User: How can a small helical binder grip a surface that mixes tiny alanines with long, charged side chains? My target is a bacterial SgcJ/EcaC family oxidoreductase.

Target sequence: MKLRRNFAAAIFVILHGTSIGVAAQEFAAEMEAENSRWLAVYNSRDAQAFGPMYTPDAVLVPQGGEPIKGRTAIVQFWFKMLKNEFLKPTLEIVDLHQEGRLAYQTCRWTVLKPREGSSVKHLSGNTLRIFERQRDGRWLIKVQMSNTD

Starting minibinder, 92 residues: NKAQRVIAKLWKLYRRFKASKGKDIKGEKKALKYMEKEAKEAKKLSKREHLLILAVATRVAEYIALKSKDEKVREKAGKLYDKLLKEVAKLL

In silico complex, binder last:
Amino acid sequence: MKLRRNFAAAIFVILHGTSIGVAAQEFAAEMEAENSRWLAVYNSRDAQAFGPMYTPDAVLVPQGGEPIKGRTAIVQFWFKMLKNEFLKPTLEIVDLHQEGRLAYQTCRWTVLKPREGSSVKHLSGNTLRIFERQRDGRWLIKVQMSNTD
Amino acid sequence: NKAQRVIAKLWKLYRRFKASKGKDIKGEKKALKYMEKEAKEAKKLSKREHLLILAVATRVAEYIALKSKDEKVREKAGKLYDKLLKEVAKLL
């Protein structure tokens, strides 16, 4: 049963990939571009630069905390998070889907936390981001929810 | 168009290197050179097309940096990854 389902899924993706491959490849590239933008902002250590990446009414749900609503509050959240010495963040898309003007992606995230004696601790987790396509065609984050492994 | 052809090739390289599990050293070296060249040439394209090429190239470079079986190739890929993200920052 699992083998048959895996074969069917692989065949389906290959056939549909070739028939709609350009559009699917471009959507995947757009999602990687949003992640690359996000990583570039994170690496700049400028929390204000996160604001334009979110819709004005965006919601961020952190692990262990209450929902954070709106750009101003989300920028303050990143200001506090950037005080942590988490280095070399990565985002790996696990799954993505587009439905009209909304899209979502699930990612694995990783960071390095410096430790005493030049050692590092590897931290990882998951993030879900729901994007809303703007009139100018850009994707902005409307909902973000994350957890730590 | 040219951006679509480059993006398609980058995705093909990504799938190829995932399948080889970091063992395609010669292909990885050629891909690093190709990506560096195409990232520079993408400056002639629209801002959107330029960003899309940088983003997919960043994904391929990251994979090689993490998974290549050759230490020097991993190091070169890591440097390219950092350079590509700096180029993304210029387009923000």
């Amino acid at each position: 049963m699992k083998l048959r389902r895996n074969f069917a899924a692989a065949i389906f993706v290959i056939l549909h990939g070739t028939s709609i491959g350009v559009a699917a490849q471009e959507f995947a590239a757009e999602m990687e571009a949003e992640n690359s933008r996000w990583l570039a902002v994170y690496n700049s250590r400028d929390a204000q630069a996160f604001g334009p990446m979110y819709t004005p009414d965006a919601v961020l749900v952190p692990q262990g905390g209450e929902p954070i609503k709106g750009r101003t509050a989300i920028v303050q959240f990143w200001f506090k998070m950037l005080k942590n010495e988490f280095l070399k963040p990565t985002l790996e898309i696990v799954d993505l889907h587009q439905e009209g003007r909304l899209a979502y992606q699930t990612c694995r995230w990783t960071v390095l936390k410096p430790r005493e004696g030049s050692s590092v601790k590897h931290l990882s987790g998951n993030t879900l981001r729901i994007f809303e396509r703007q009139r100018d065609g850009r994707w902005l984050i409307k909902v973000q929810m994350s957890n730590t492994d | 168009n040219k951006a679509q052809r480059v993006i398609a090739k980058l995705w093909k390289l990504y799938r190829r290197f995932k399948a080889s599990k970091g063992k395609d050293i010669k292909g990885e070296k050629k891909a690093l050179k190709y990506m560096e060249k195409e990232a520079k040439e993408a400056k002639k394209l629209s801002k959107r097309e330029h960003l899309l090429i940088l983003a997919v190239a960043t994904r391929v470079a990251e994979y090689i940096a993490l998974k290549s079986k050759d230490e020097k190739v991993r190091e070169k890929a890591g440097k390219l990854y950092d350079k590509l993200l700096k180029e993304v920052a210029k387009l923000l």

Expert: It has to cover the nonpolar patches while leaving polar groups access to water or a partner. The site is a target helix running through V22 to N43, beside a strand containing T90 to I93. Binder helices 1, 3 and 4 face it. All structures and binding effects here are computed, and none is measured.

User: Relative to the start, would I64->L + L66->Q be expected to raise or lower binding? Neither helix 3 residue keeps steady contact with the target.

Expert: Raise it, most likely, and this variant becomes the current lead. L64 makes no lasting contact, while Q66 grazes target T90 and T110. An amide may suit those hydroxyl-bearing neighbours better than leucine, but the two mutations cannot be credited separately.

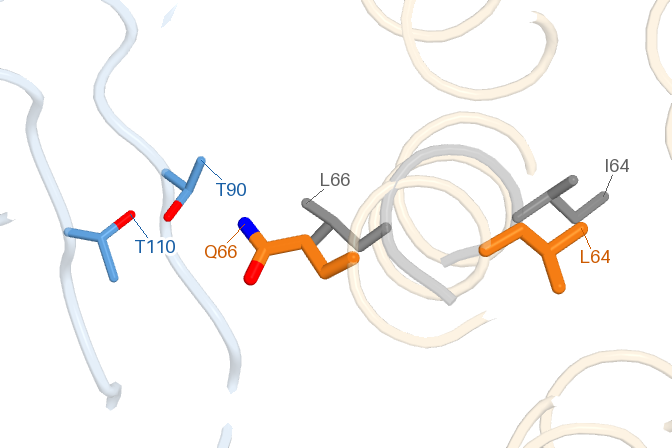
I64->L + L66->Q with target T90 and T110, showing old side chains in gray, new ones in orange and target residues in blue. Only one of the repeated predictions is pictured each time, with dashes for its possible hydrogen bonds; a bond that most other predictions lack is treated as absent in the text.

User: A55->W: good idea or bad idea for predicted binding? This helix 3 alanine rests against target E32 and A33.

Expert: Bad idea; predicted binding drops sharply. No reliable bound arrangement emerges. Alanine probably lets the two helices approach closely, leaving no room for an indole ring.

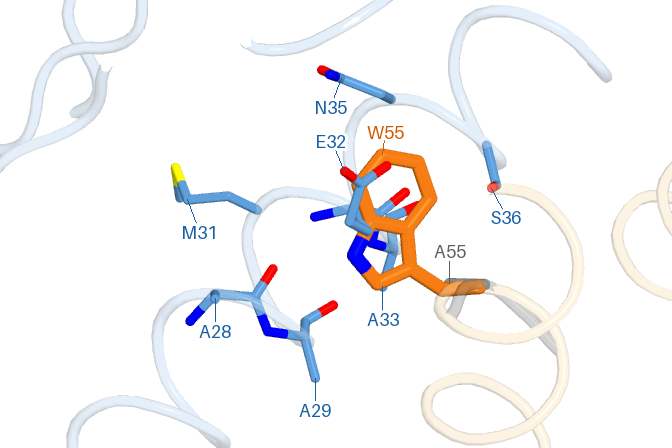
A55->W overlaid on the earlier pose, with target A29, E32, A33 and S36.

User: Suppose R59->Q + L92->F were present. R59 on helix 3 touches target E92, forms a salt bridge with E32 and hydrogen-bonds to the L91 backbone. The binder's terminal L92 meets target R37 and A40. Would this be predicted to be a poorer binder?

Expert: Yes, a far poorer one by prediction, with no dependable pose. Glutamine gives up charge and reach beside two glutamates, and phenylalanine adds bulk. Either could be responsible.

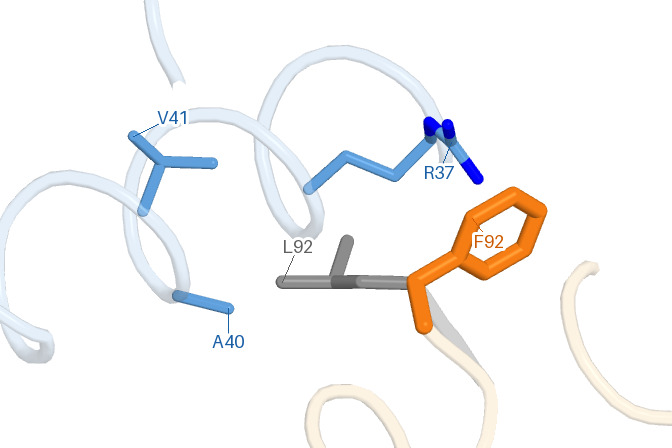
L92->F overlaid on the earlier pose, with target R37, A40 and V41.

User: Would A55->N + E62->A be expected to raise or lower binding? A55 sits against target E32 and A33, and E62, further along helix 3, against target T90.

Expert: Lower it greatly, most likely. The binder's placement becomes uncertain. Asparagine may crowd the same tight spot as tryptophan, though trimming E62 could also cost contact with the strand.

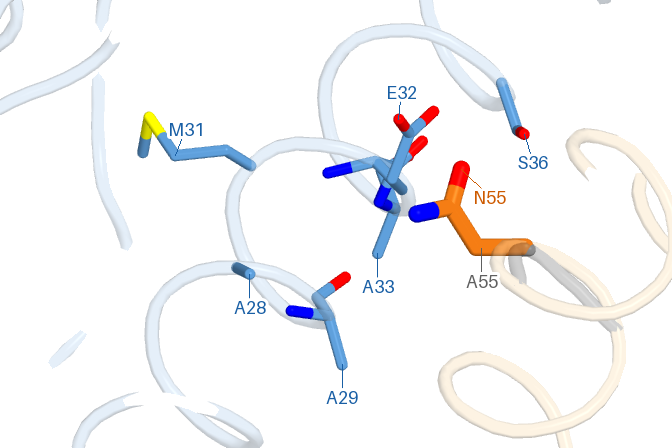
A55->N overlaid on the earlier pose, with target A29, E32, A33 and S36.

User: Q4->K + A55->W: good idea or bad? Q4 on helix 1 touches target V22, and A55 still faces target E32 and A33.

Expert: Bad idea; expected binding falls steeply, without a trustworthy pose. The tryptophan is very damaging alone, so this says little about the lysine.

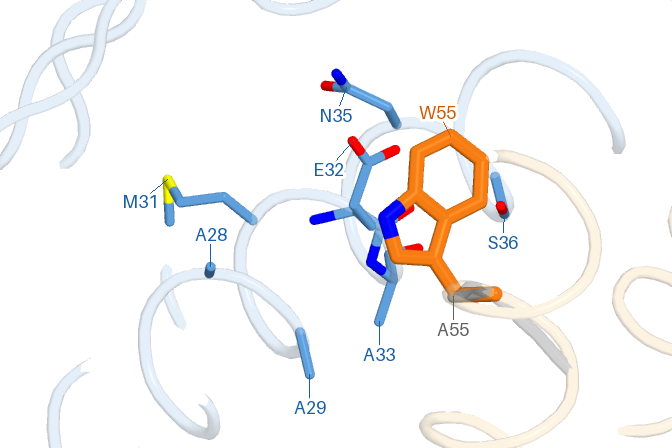
A55->W superimposed on the earlier pose, among target A28, E32, A33 and N35.

User: Suppose W11->F were present. This helix 1 tryptophan covers target Q25, A28 and E32 and hydrogen-bonds to the Q25 backbone. Would modelled binding be poorer?

Expert: No, it is predicted to be better, making this the current lead. F11 loses the hydrogen bond but keeps those neighbours and adds target A29. Binder Q4 gains a backbone hydrogen bond with target Q25, binder I7 settles against that same glutamine, and binder Y14 hydrogen-bonds to target E92. The smaller ring may let helix 1 seat more snugly.

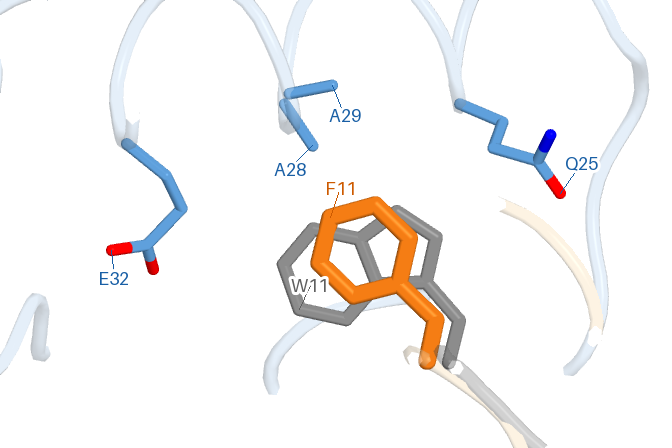
W11->F with target Q25, A28, A29 and E32.

User: Would L51->I + T58->I be predicted to raise or lower binding relative to the current lead? On helix 3, L51 lies against target A33 and R37, while T58 skims target S36.

Expert: Lower it substantially, most likely. The binder shifts, both isoleucines only brush those partners, and binder E62 loses a hydrogen bond to target T90. Altered branching at 51 or the missing hydroxyl at 58 could disturb the fit.

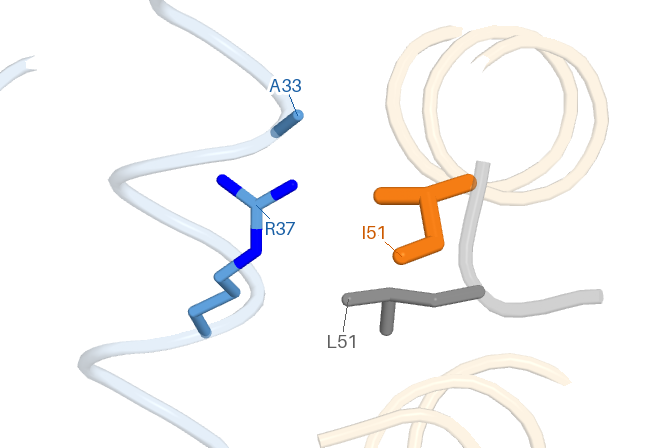
L51->I with target A33 and R37.

User: F11->H + R48->Q: good idea or bad? F11 covers target Q25, A28, A29 and E32, and R48 on helix 3 forms salt bridges with target E26 and E30.

Expert: Bad idea; modelled binding plunges, and no convincing complex forms. A more polar ring over the alanines and a lost positive charge beside the glutamates are both plausible causes.

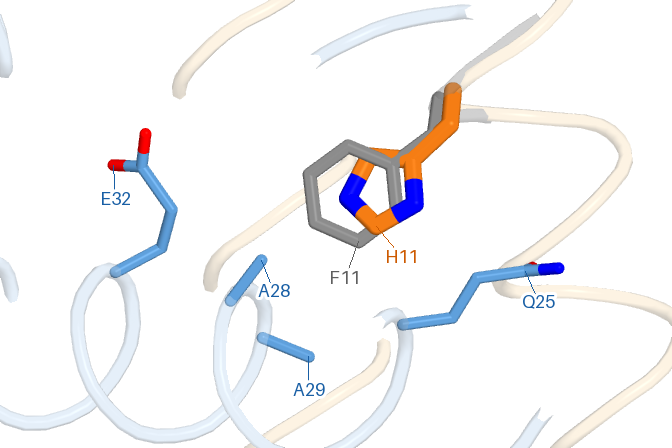
F11->H with target Q25, A28, A29 and E32.

User: Suppose only L51->I were present, replacing the leucine against target A33 and R37. Would this be expected to be a poorer binder?

Expert: No, it is predicted to be about as good, and the current lead stays. I51 holds target R37 but lets go of A33, and binder E62 loses its bond to target T90. Those contacts seem dispensable, which points to T58->I, alone or in combination, for the earlier double mutation's loss.

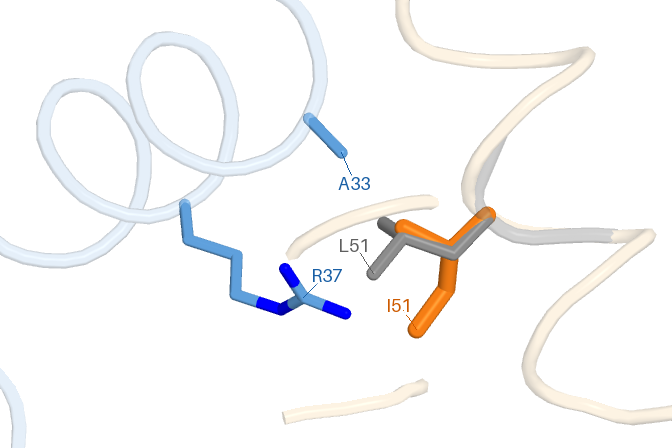
L51->I beside target A33 and R37.

User: Would A8->V + F11->T + L52->K be expected to raise or lower binding? A8 on helix 1 grazes target Q25, F11 covers the patch around target A28, and L52 on helix 3 meets target A29 and E30.

Expert: Lower it by a wide margin, most likely. The pose is too uncertain to assign contacts. Removing the ring and putting a charge near target A29 may spoil the nonpolar packing, but no single mutation can be blamed.

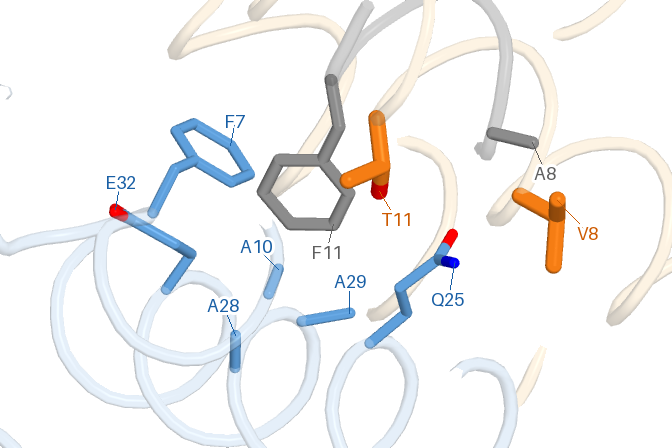
A8->V + F11->T with target residues including Q25, A28, A29 and E32.

User: R59->K: good idea or bad? The arginine lies against target E32 and E92 and bonds to the L91 backbone.

Expert: Bad idea; computed binding drops. Lysine keeps target E32 and the backbone bond but loses E92. Binder E62 and Y81 lose hydrogen bonds to target T90 and the P89 backbone, although binder L85 gains target A40. Charge alone seems insufficient, and arginine's broad, flat tip may span helix and strand better.

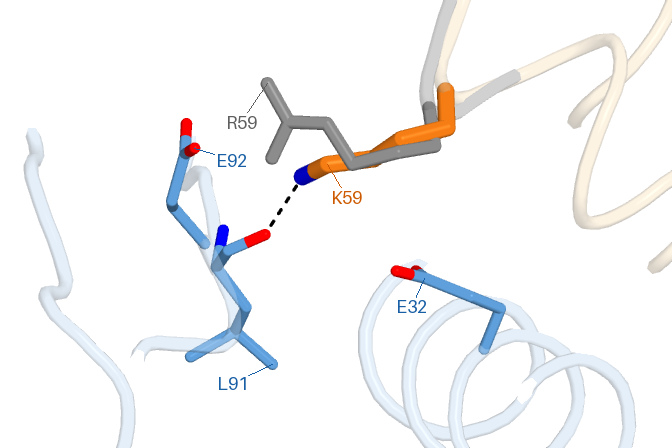
R59->K with target E32, L91 and E92.

User: Suppose F11->L replaced the ring over target Q25, A28, A29 and E32. Would computed binding be poorer?

Expert: Yes, much poorer in the prediction. Leucine reaches only target Q25, and the contacts gained earlier by binder Q4, I7 and Y14 disappear. This patch apparently needs a flat ring as well as a nonpolar surface.

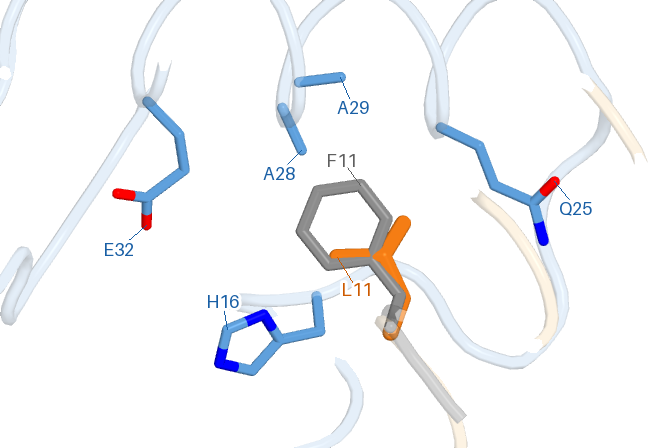
F11->L with target H16, Q25, A28, A29 and E32.

User: Would K18->V be predicted to raise or lower binding? This helix 1 lysine has no persistent target contact.

Expert: Lower it sharply, most likely. Valine makes no steady contact either, but binder Y14 loses its bond to target E92. Valine's poor fit to helical backbones might contribute, though the contacts do not explain so large a loss.

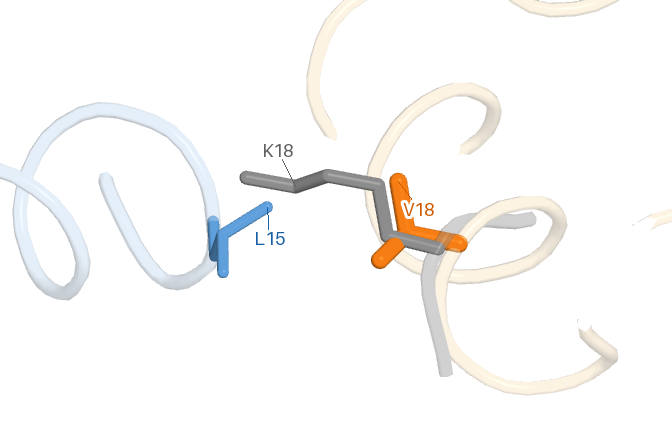
K18->V with target L15.

User: H50->A + L51->Q + L92->A: good idea or bad? H50 on helix 3 has no steady target partner, L51 meets target A33 and R37, and L92 also touches that arginine.

Expert: Bad idea; predicted binding falls a long way. A50 stays out of contact, Q51 only skims the leucine's partners, and A92 retains target R37. Binder L85 gains target A40, but binder Y14, E62 and Y81 lose their hydrogen bonds in and near the target strand. Thinner nonpolar packing may loosen the wider interface.

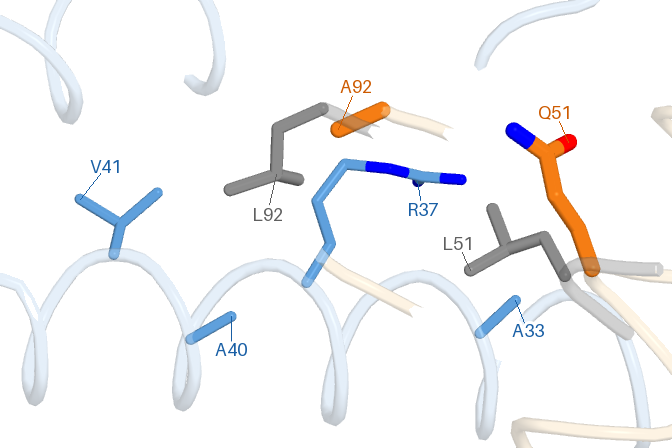
L51->Q + L92->A with target A33, R37, A40 and V41.

User: Suppose A8->G + L10->G + L51->I were present. A8 brushes target Q25, L10 on helix 1 has no stable contact, and L51 meets target A33 and R37. Would this be expected to be a poorer binder?

Expert: No, a better one by prediction, and it becomes the current lead. G8 still brushes target Q25, G10 has no steady partner, and I51 rests on target R37. Binder E62 trades its bond to target T90 for one to the L91 backbone. Binder V88 gains target R37 and A40, while binder V56 leaves target A29. Since L51->I alone is neutral, the glycines probably contribute, perhaps by letting the helices settle differently.

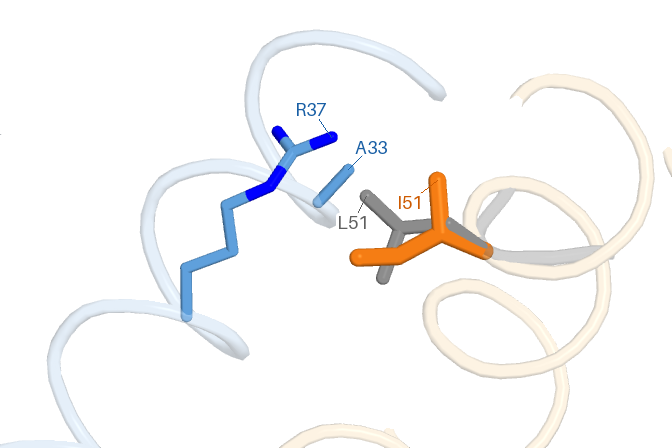
L51->I next to target A33 and R37.

User: Would I7->V + G8->V + L92->I be expected to raise or lower binding? I7 touches target Q25 and A29, G8 grazes target Q25, and L92 now meets target R37 and V41.

Expert: Lower it greatly, most likely. V8 presses on target Q25, V7 keeps only target A29, and I92 only target R37. Binder Q4 swaps its backbone bond with target Q25 for a hydrogen bond to E26. Added bulk at 8 or reduced reach at 7 and 92 could explain the loss.

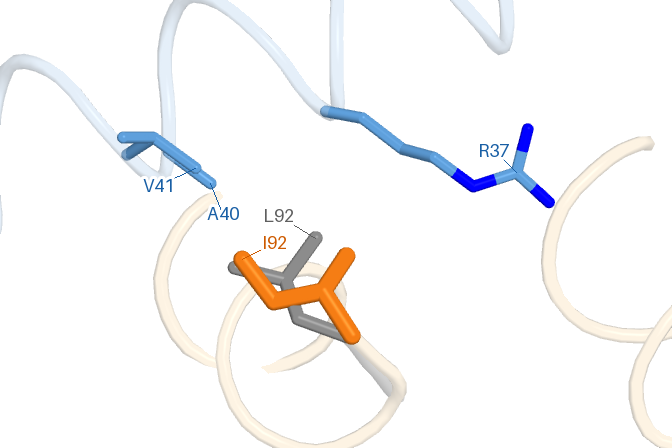
L92->I with target R37, A40 and V41.

User: G8->L + L52->N: good idea or bad? G8 scarcely reaches target Q25, while L52 rests on target A29 and E30.

Expert: Bad idea; expected binding drops heavily. L8 leans on target Q25, and N52 keeps target A29 but loses E30. Leucine may wedge helix 1 outward, or asparagine may cover the alanine poorly.

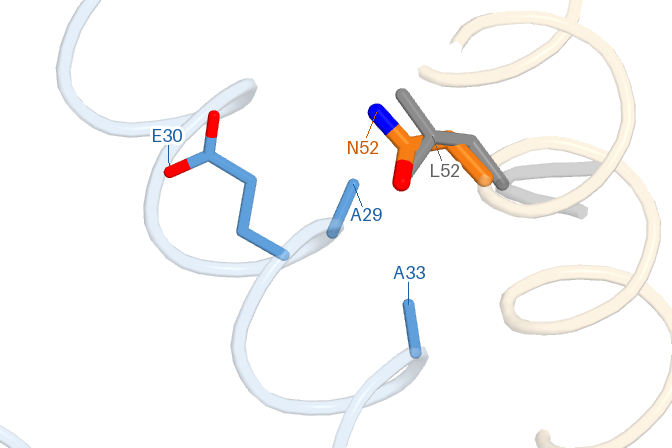
L52->N with target A29, E30 and A33.

User: Which design comes out best, and what does this target want?

Expert: The best carries A8->G + L10->G + W11->F + L51->I + I64->L + L66->Q. It is predicted to bind far better than the start, with a confidently modelled interface.

Final sequence: NKAQRVIGKGFKLYRRFKASKGKDIKGEKKALKYMEKEAKEAKKLSKREHILILAVATRVAEYLAQKSKDEKVREKAGKLYDKLLKEVAKLL

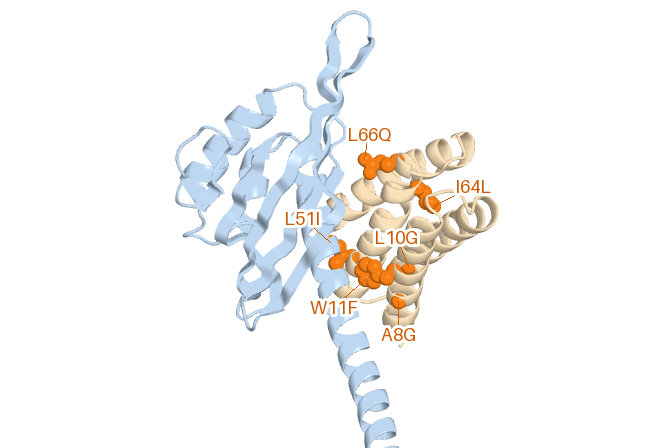
The final complex, with the target pale blue, the binder pale orange and side chains that differ from the start as orange spheres.

The predictions favor close nonpolar packing along the target helix. The clearest preferences are phenylalanine over tryptophan or leucine at binder position 11, alanine over tryptophan at 55, and arginine over lysine at 59. Leucine or isoleucine serves at 51, with binder I7, L52, L85, V88 and L92 extending the packing. Around it, binder R48 pairs with target E26 and E30, while binder Y14, R59, E62, Q66 and Y81 hydrogen-bond along target P89 to E92.

The predictions disfavor valine at binder position 18, despite its lack of steady contact. They also argue against larger residues at 8, polar ones at 11, 51, 52 or 55, and isoleucine at 58, though that evidence comes only from combined mutations.